Client: The target is nicotinamide-nucleotide adenylyltransferase from Saccharolobus solfataricus: MSRGLYPGRFQPFHLGHLNVIKWSLERVDELIILVGSSQESHTVTNPFTAGERVEMIRNSLKDVGMDLSRIYIIPMPDILMNNIWAHYVSTYTPKFEVVFARNPLVVRIFKEAGYKVEIPPAFNREKYNSTYIRRLIILNDNWSELVPKPVYKYILEIKGDQRLREIVGTDK

The starting antibody Fv, numbered sequentially along each chain, is: VH: EVQLVESGPSLVKPSQTLSLTCSVTGDSVSSGAWNWIRKFPGNKLEFMGYILGSGIKYYKPSLKSRISITRDTSKNQYFLQLNSVTAEDTATYYCARVRFGLEEGEELEVYWGQGTSVTVSS VL: DIQMTQTTSSLSASLGDGITISCRASQDIKKYLNWYQQKPDGTVKLLIYYADFLKSGVPSRFSGSGSGTDYSLTISNLEQEDIATYFCQQAYSPNPTFGGGTKLEIK

A model of the two together, with the target as the first chain:
Amino acid sequence: MSRGLYPGRFQPFHLGHLNVIKWSLERVDELIILVGSSQESHTVTNPFTAGERVEMIRNSLKDVGMDLSRIYIIPMPDILMNNIWAHYVSTYTPKFEVVFARNPLVVRIFKEAGYKVEIPPAFNREKYNSTYIRRLIILNDNWSELVPKPVYKYILEIKGDQRLREIVGTDK
Amino acid sequence: EVQLVESGPSLVKPSQTLSLTCSVTGDSVSSGAWNWIRKFPGNKLEFMGYILGSGIKYYKPSLKSRISITRDTSKNQYFLQLNSVTAEDTATYYCARVRFGLEEGEELEVYWGQGTSVTVSS
Amino acid sequence: DIQMTQTTSSLSASLGDGITISCRASQDIKKYLNWYQQKPDGTVKLLIYYADFLKSGVPSRFSGSGSGTDYSLTISNLEQEDIATYFCQQAYSPNPTFGGGTKLEIK
């Protein structure tokens, strides 16, 4: 049995993330989706709570018919002035053998801790980009095609689009 | 652009409590990691502690008995209280915000305030 | 606590020169080391994180290296704006600690 780790912030979860998850599950039997910066919410760069992000991810994977018995979704807070983490991550997660990440710092940290790291392909990263999607939400522009349908529905249901626009209005 | 500005008294008498404010713009103190750091005469820097947006706190063990870090989210400020000060607490005090990224293109972000000088003397 | 040592407290150099600032940790810190620049006006900014990642917006004449207990900041082709005090800081433990600083002057 093999298990991988896929860290991200998922603010929000988008089709690029979904494609990385699909790609990763072709390479391992199980996948841990690590929802990083879990303490962050209600800011321009982190508008959604960890619980909301878990909901978005789970609903999206269910919607595409994925076998959820192969998936762990684990929130992980940041700590302090360090990006550490292989030790903290290994403490709060089931054992894993490979990390799937594109961020160079994340790659370096897990390689230094002795983990195998594979870099997933970029899936249209100009388009599938949380920063770009958050900007479209703020501008009330069309973002529905950039996220899984359950993410679009959920954000509207919780009025997350209004939340983000209100945050921008108070952080001027 | 995240900006942090320290304010408070420049002179405090021994045995009193030092109280400092960090005023934040461009970000919300209700989220993130919010630090206090001081620089002694002779350029020695000391990490003092932090408060997270959630309210969770960490204090350097040697200061734990006399330090308190709090926040006021409605004013977008966080605060340092240091009790029972002595001349050894004379320093420039900085607030700092730390954020790190996990997604492609994100990097470590550390934003420092300009610092405020505090002298402890009678 | 992890002790961070910058044995050189000040350096004097000419425009266009290269310099190296050393930082030693009392134990292996696994490259969890940051470099900060403090300008004379008091402004502090991050230059290098995790030993050798250059922060965006920092000129490429700055570089970091090292592993284990021994780390270095190198500045090539010195410019007037590089007049500052440089601090290393370990980010390995929950209680981060700083080196004593190295003041750079241009003669």

Where do they meet?

Consultant: The binder's VH CDR3 reaches the target's Gly8, Arg9, His17, Arg102 and Arg125, while VL covers the helical stretch from Pro104 to Glu112. Both chains approach the target's loop around Met81. All structures and binding outcomes here are computed, not measured. Each variant is compared with the baseline, the best design so far; residues labelled VH or VL are the binder's, and the rest are the target's.

Client: Might VH p.Glu104Trp with VL p.Phe53Trp make this a weaker binder?

Consultant: Yes, it is predicted to be much weaker. VH Glu104 forms salt bridges with Arg102 and Arg125; tryptophan lies against them and Pro104 but cannot balance their charge. VL Trp53 keeps the phenylalanine's contacts with Pro104 and Leu105 but loses Arg108. The missing salt bridges are a likely cause, though either substitution could contribute.

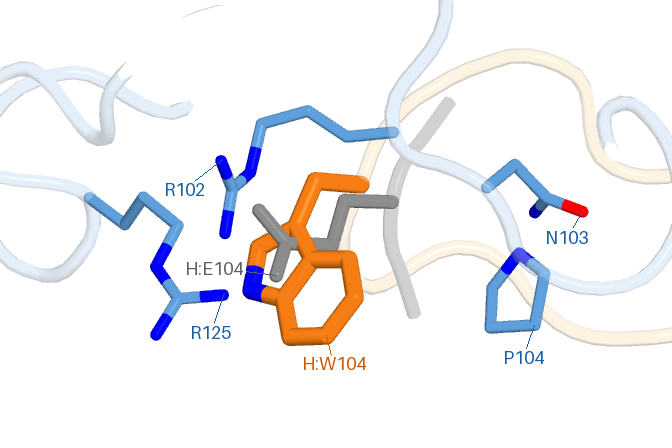
VH p.Glu104Trp beside Arg102, Pro104 and Arg125, with the old side chain gray, the new one orange and target residues blue. Here and below, any dashes link polar atoms that lie close in one sampled model; the discussion ignores those that don't recur across predictions.

Client: Assess whether VL p.Tyr50His with VL p.Pro94Ile is likely to gain or lose affinity.

Consultant: Likely neither; predicted affinity holds, and the baseline stays. VL Tyr50 rests against Leu105, Arg108, Ile109 and Glu112. The smaller histidine keeps Leu105 and hydrogen-bonds to Glu112, perhaps offsetting the lost packing. Neither residue at VL 94 touches the target consistently.

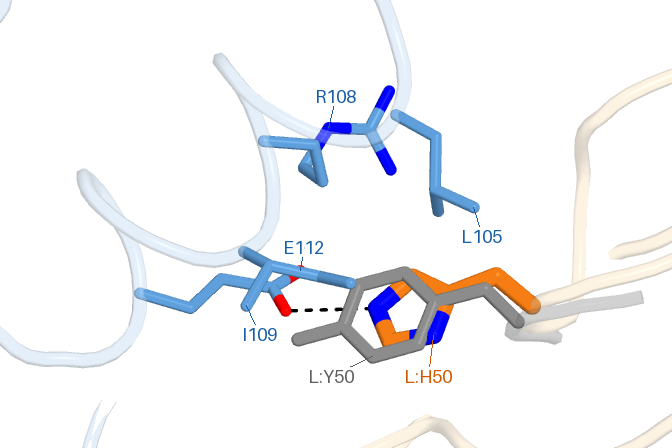
VL p.Tyr50His with the target's Leu105, Arg108, Ile109 and Glu112.

Client: Up, down, or flat: binding after VH p.Phe100Thr and VL p.Tyr32Trp?

Consultant: Up, in the prediction, so this becomes the baseline. VL Tyr32 touches Ile84, whereas the broader tryptophan spans Met81, Asn82, Asn83 and Ile109. VH 100 moves from Asp78 and Trp85 to Met81. Elsewhere, VL Tyr92 gains a backbone hydrogen bond with Asn83 and VH Arg99 bonds to Thr45, while VH Arg97 loses its salt bridge to Glu40. The wider aromatic coverage plausibly helps, but this pair cannot apportion credit.

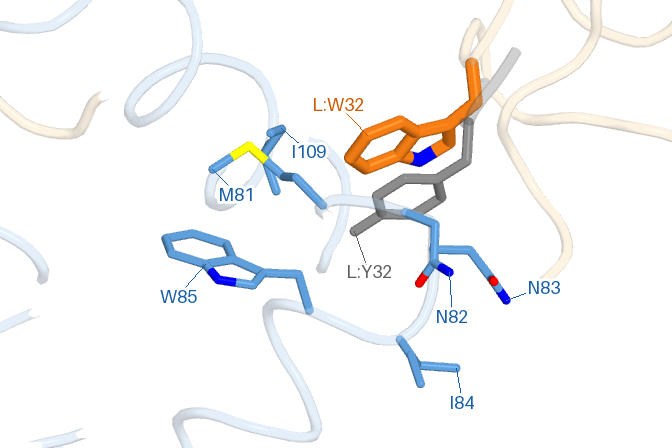
VL p.Tyr32Trp with the target's Met81, Asn82, Asn83, Ile84 and Ile109.

Client: Indicate whether VL p.Tyr50Asn with VL p.Asp52Tyr raises, lowers, or preserves binding.

Consultant: It lowers predicted binding sharply, and both are dropped. The variant has no reliably modelled placement, so its new contacts are unknown. It gives up the VL Tyr50 ring lying on Leu105, Arg108 and Ile109, and the VL Asp52 charge paired with Arg108. Losing both may leave that helix poorly held.

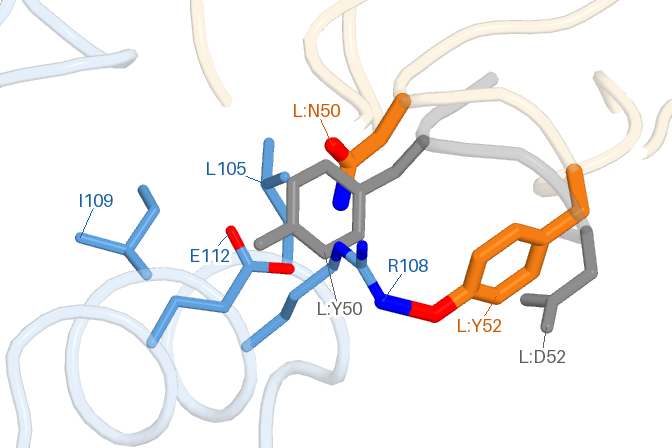
VL p.Tyr50Asn and p.Asp52Tyr with the target's Leu105, Arg108, Ile109 and Glu112.

Client: True or false: the VL p.Ser93Asn variant binds less tightly than the baseline.

Consultant: False; it is predicted to bind more tightly and becomes the baseline. Serine grazes Asn82, and the longer asparagine brushes Asn83 too, while VL Lys31 loses its salt bridge to Glu112. An amide may suit this polar loop, but such faint contacts do not really explain the gain.

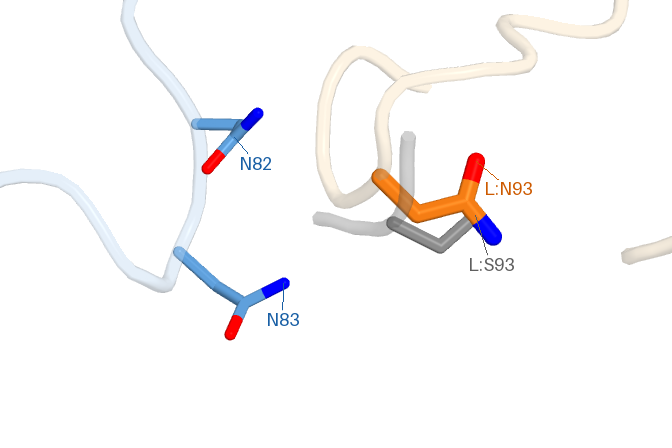
VL p.Ser93Asn with the target's Asn82 and Asn83.

Client: Would VH p.Arg99Ser with VL p.Phe53Tyr weaken the binder?

Consultant: Yes, the prediction is weaker, so neither is kept. VH Arg99 touches and hydrogen-bonds to Thr45, which the short serine no longer holds. VL Tyr53 preserves the ring's packing and adds hydrogen bonds to Arg108 and the Pro104 backbone. Losing the arginine may outweigh these, or the hydroxyl may gain little over bonding to water.

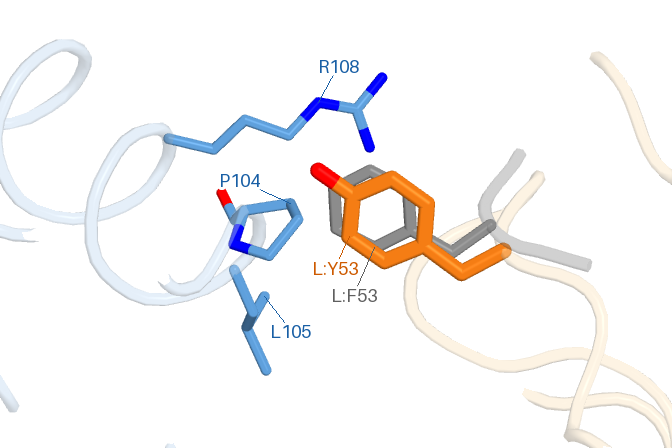
VL p.Phe53Tyr with the target's Pro104, Leu105 and Arg108.

Client: Are VH p.Ser28Lys and VH p.Glu103Lys together likely to gain or lose affinity?

Consultant: Likely to lose it, by a large predicted margin; the baseline stands. VH Glu103 sits against Gly8 and hydrogen-bonds to His17 and the backbone of Arg9 and Phe10. Lysine keeps only the main-chain bond to Asn103. Backbone NH groups welcome a carboxylate, whereas lysine's ammonium cannot accept their hydrogen bonds. That probably dominates, though VH 28 also goes from resting on Thr43 to skimming it and Asp171.

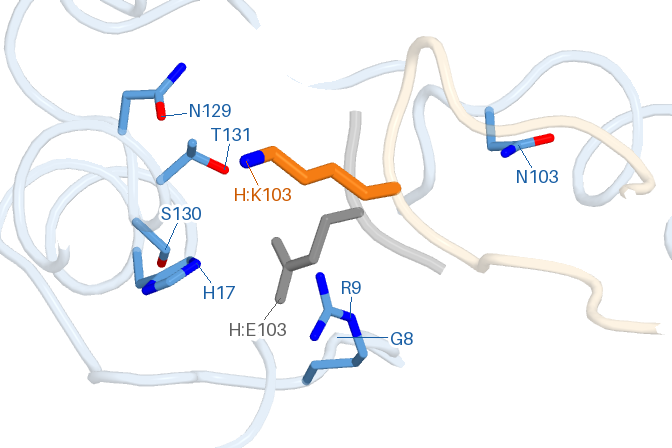
VH p.Glu103Lys with the target's Gly8, Arg9, His17 and Asn103.

Client: VH p.Glu104Gln with VL p.Tyr92Lys: up, down, or flat?

Consultant: Far down, as modelled, so both are discarded. Glutamine has glutamate's shape and still touches Arg102, but the salt bridges to Arg102 and Arg125 disappear. VL Lys92 retains a backbone hydrogen bond to Asn83 without the ring's packing, and VL Trp32 loses Met81. Both variants that neutralize VH 104 fare badly, suggesting its charge matters, although each carries another substitution.

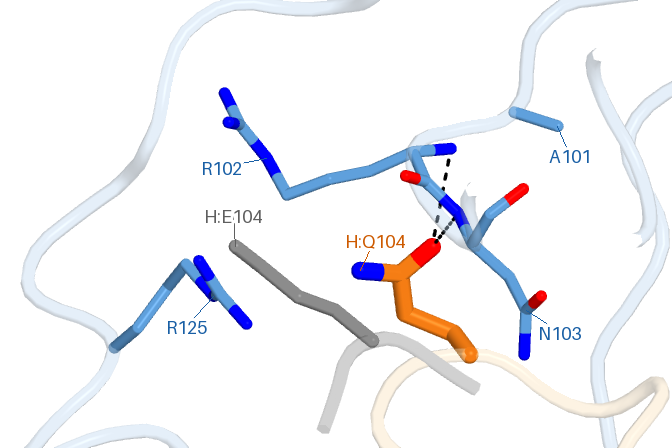
VH p.Glu104Gln with the target's Arg102, Asn103 and Arg125.

Client: Does VL p.Lys31His with VL p.Pro94Asn raise, lower, or preserve binding?

Consultant: It raises predicted binding, and both enter the baseline. VL Lys31, no longer paired with Glu112, holds a positive charge near Arg108. Histidine is mostly neutral and only brushes those residues, so it may relieve repulsion. VL Asn94 grazes Leu80 as well as the Asn82 that proline skims, and VL Tyr92 gains another hydrogen bond to Asn83. Either substitution could be responsible.

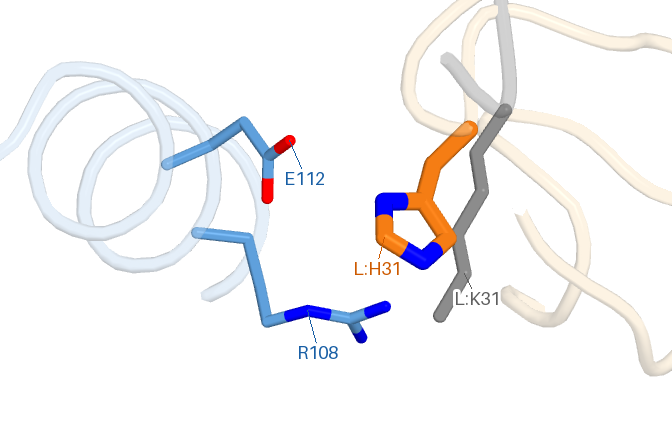
VL p.Lys31His with the target's Arg108 and Glu112.

Client: True or false: VH p.Leu102Ile binds less tightly than the baseline.

Consultant: False; computed binding is roughly equal, and leucine stays. Both side chains fit against Gly8 and Trp85, and isoleucine also reaches Pro7 and Val106. This largely nonpolar spot seems to accept either shape.

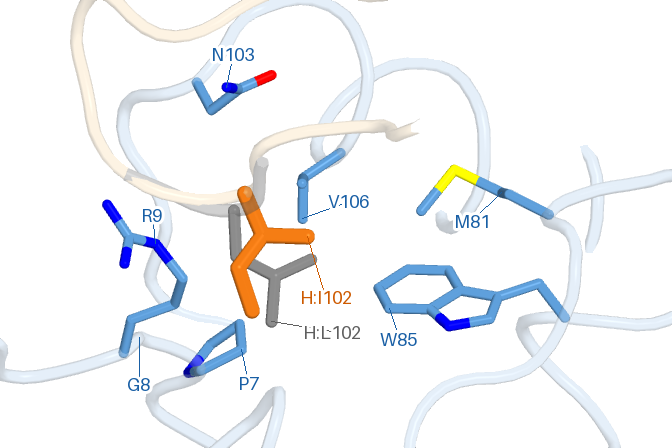
VH p.Leu102Ile with the target's Pro7, Gly8, Trp85 and Val106.

Client: I wonder whether VL p.Lys30His makes a weaker binder.

Consultant: Not weaker, just equivalent in the prediction, so lysine remains. Either residue only skims Glu112, with no salt bridge at stake, which suggests this edge position contributes little.

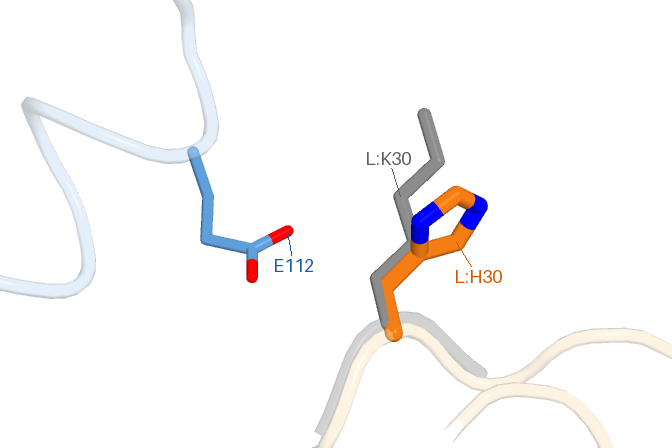
VL p.Lys30His with the target's Glu112.

Client: Assess VL p.Tyr49Gln for a gain or loss of affinity.

Consultant: A large loss is expected, so this framework tyrosine stays. Glutamine still touches Leu105, but a flexible amide is probably a poorer partner for leucine than a flat ring. Hydrogen bonds from VH Arg99 to Thr45 and from the VH Gly101 backbone to Asn103 also vanish, hinting that the tyrosine helps position VH CDR3.

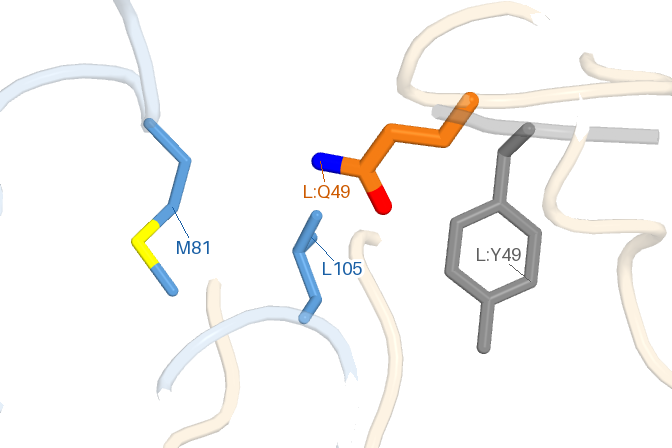
VL p.Tyr49Gln with the target's Met81 and Leu105.

Client: Up, down, or flat after VH p.Thr100Phe?

Consultant: Flat, by the prediction; threonine stays. The restored phenylalanine keeps the Met81 contact and extends to Asn103, Leu105 and Val106 without evident benefit. That suggests the earlier gain owes more to VL Trp32 than to VH Thr100, although the baseline has changed in between.

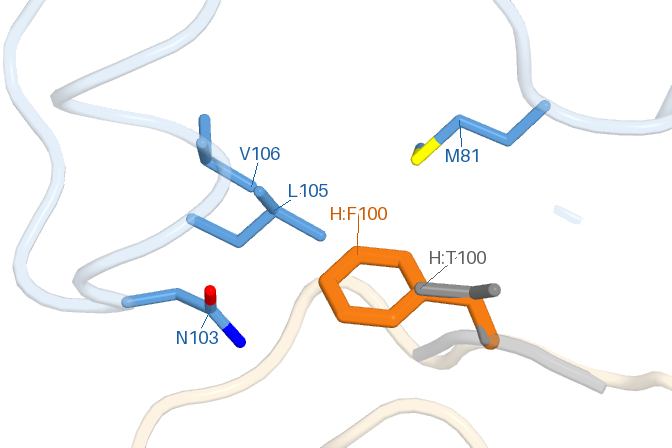
VH p.Thr100Phe with the target's Met81, Asn103, Leu105 and Val106.

Client: Indicate what VH p.Thr100Phe combined with VL p.Asn93Thr does to binding.

Consultant: It preserves predicted binding, leaving the baseline unchanged. Phenylalanine again reaches beyond Met81 to Leu105 and Val106, and VL Thr93 grazes Asn82 just as asparagine does. Since the phenylalanine alone is neutral, VL 93 apparently does not require an amide here.

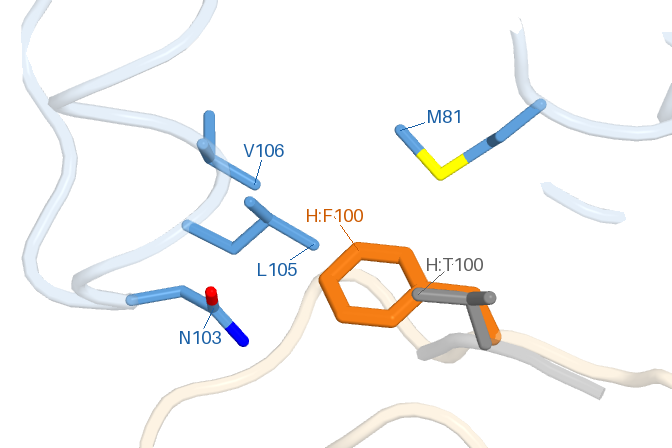
VH p.Thr100Phe, from the paired variant, with the target's Met81, Leu105 and Val106.

Client: True or false: VH p.Ser30Pro with VL p.Tyr92Phe binds less tightly than the baseline.

Consultant: False; modelled binding is about equal, and neither is adopted. VL Phe92 keeps the packing and backbone bond with Asn83 but loses tyrosine's additional hydrogen bond, while VL Trp32 gains one to Asn83. The hydroxyl therefore looks dispensable. VH 30 stays peripheral, brushing Glu40 but no longer Thr43, and VH Ser31 loses its bond to Glu40.

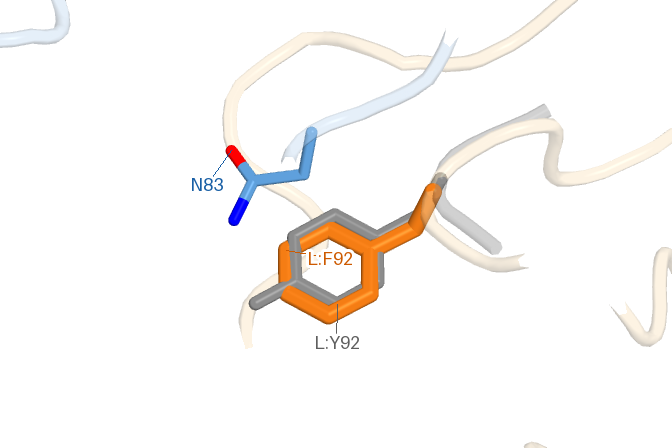
VL p.Tyr92Phe with the target's Asn83.

Client: Which design is best overall?

Consultant: The one carrying VH p.Phe100Thr with VL p.Lys31His, p.Tyr32Trp, p.Ser93Asn and p.Pro94Asn. It has a confidently modelled interface and far better predicted binding than the start: VH: EVQLVESGPSLVKPSQTLSLTCSVTGDSVSSGAWNWIRKFPGNKLEFMGYILGSGIKYYKPSLKSRISITRDTSKNQYFLQLNSVTAEDTATYYCARVRTGLEEGEELEVYWGQGTSVTVSS VL: DIQMTQTTSSLSASLGDGITISCRASQDIKHWLNWYQQKPDGTVKLLIYYADFLKSGVPSRFSGSGSGTDYSLTISNLEQEDIATYFCQQAYNNNPTFGGGTKLEIK

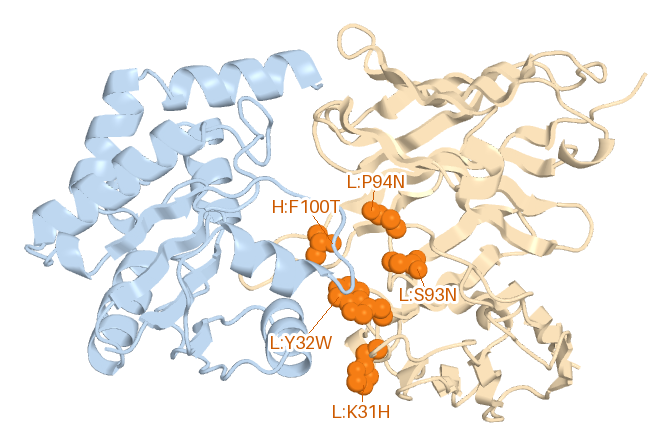
The final complex, with the target pale blue, the binder pale orange and side chains that differ from the start as orange spheres.

Client: What does this target want from a binder?

Consultant: The predictions favor acidic side chains facing its basic and hydrogen-bond-donating groups: VH Glu103 at His17 and the Arg9–Phe10 backbone, VH Glu104 at Arg102 and Arg125, and VL Asp52 at Arg108. VH Glu106 also pairs with Arg9, though no variant tests it.

They favor aromatic rings at VL 49, 50 and 53 around Leu105, tryptophan at VL 32 between the Met81 loop and Ile109, and a ring at VL 92 against Asn83. VH 99 appears to need reach to Thr45, and VH 102 takes leucine or isoleucine. VL 30 and VH 100 tolerate the alternatives tried.

They argue against neutralizing or reversing those acidic residues, replacing VL Tyr49 with glutamine and, more tentatively, placing positive charge near Arg108. Only the VL Tyr49 warning rests on an isolated substitution. Extra contacts alone do not reliably improve predicted binding.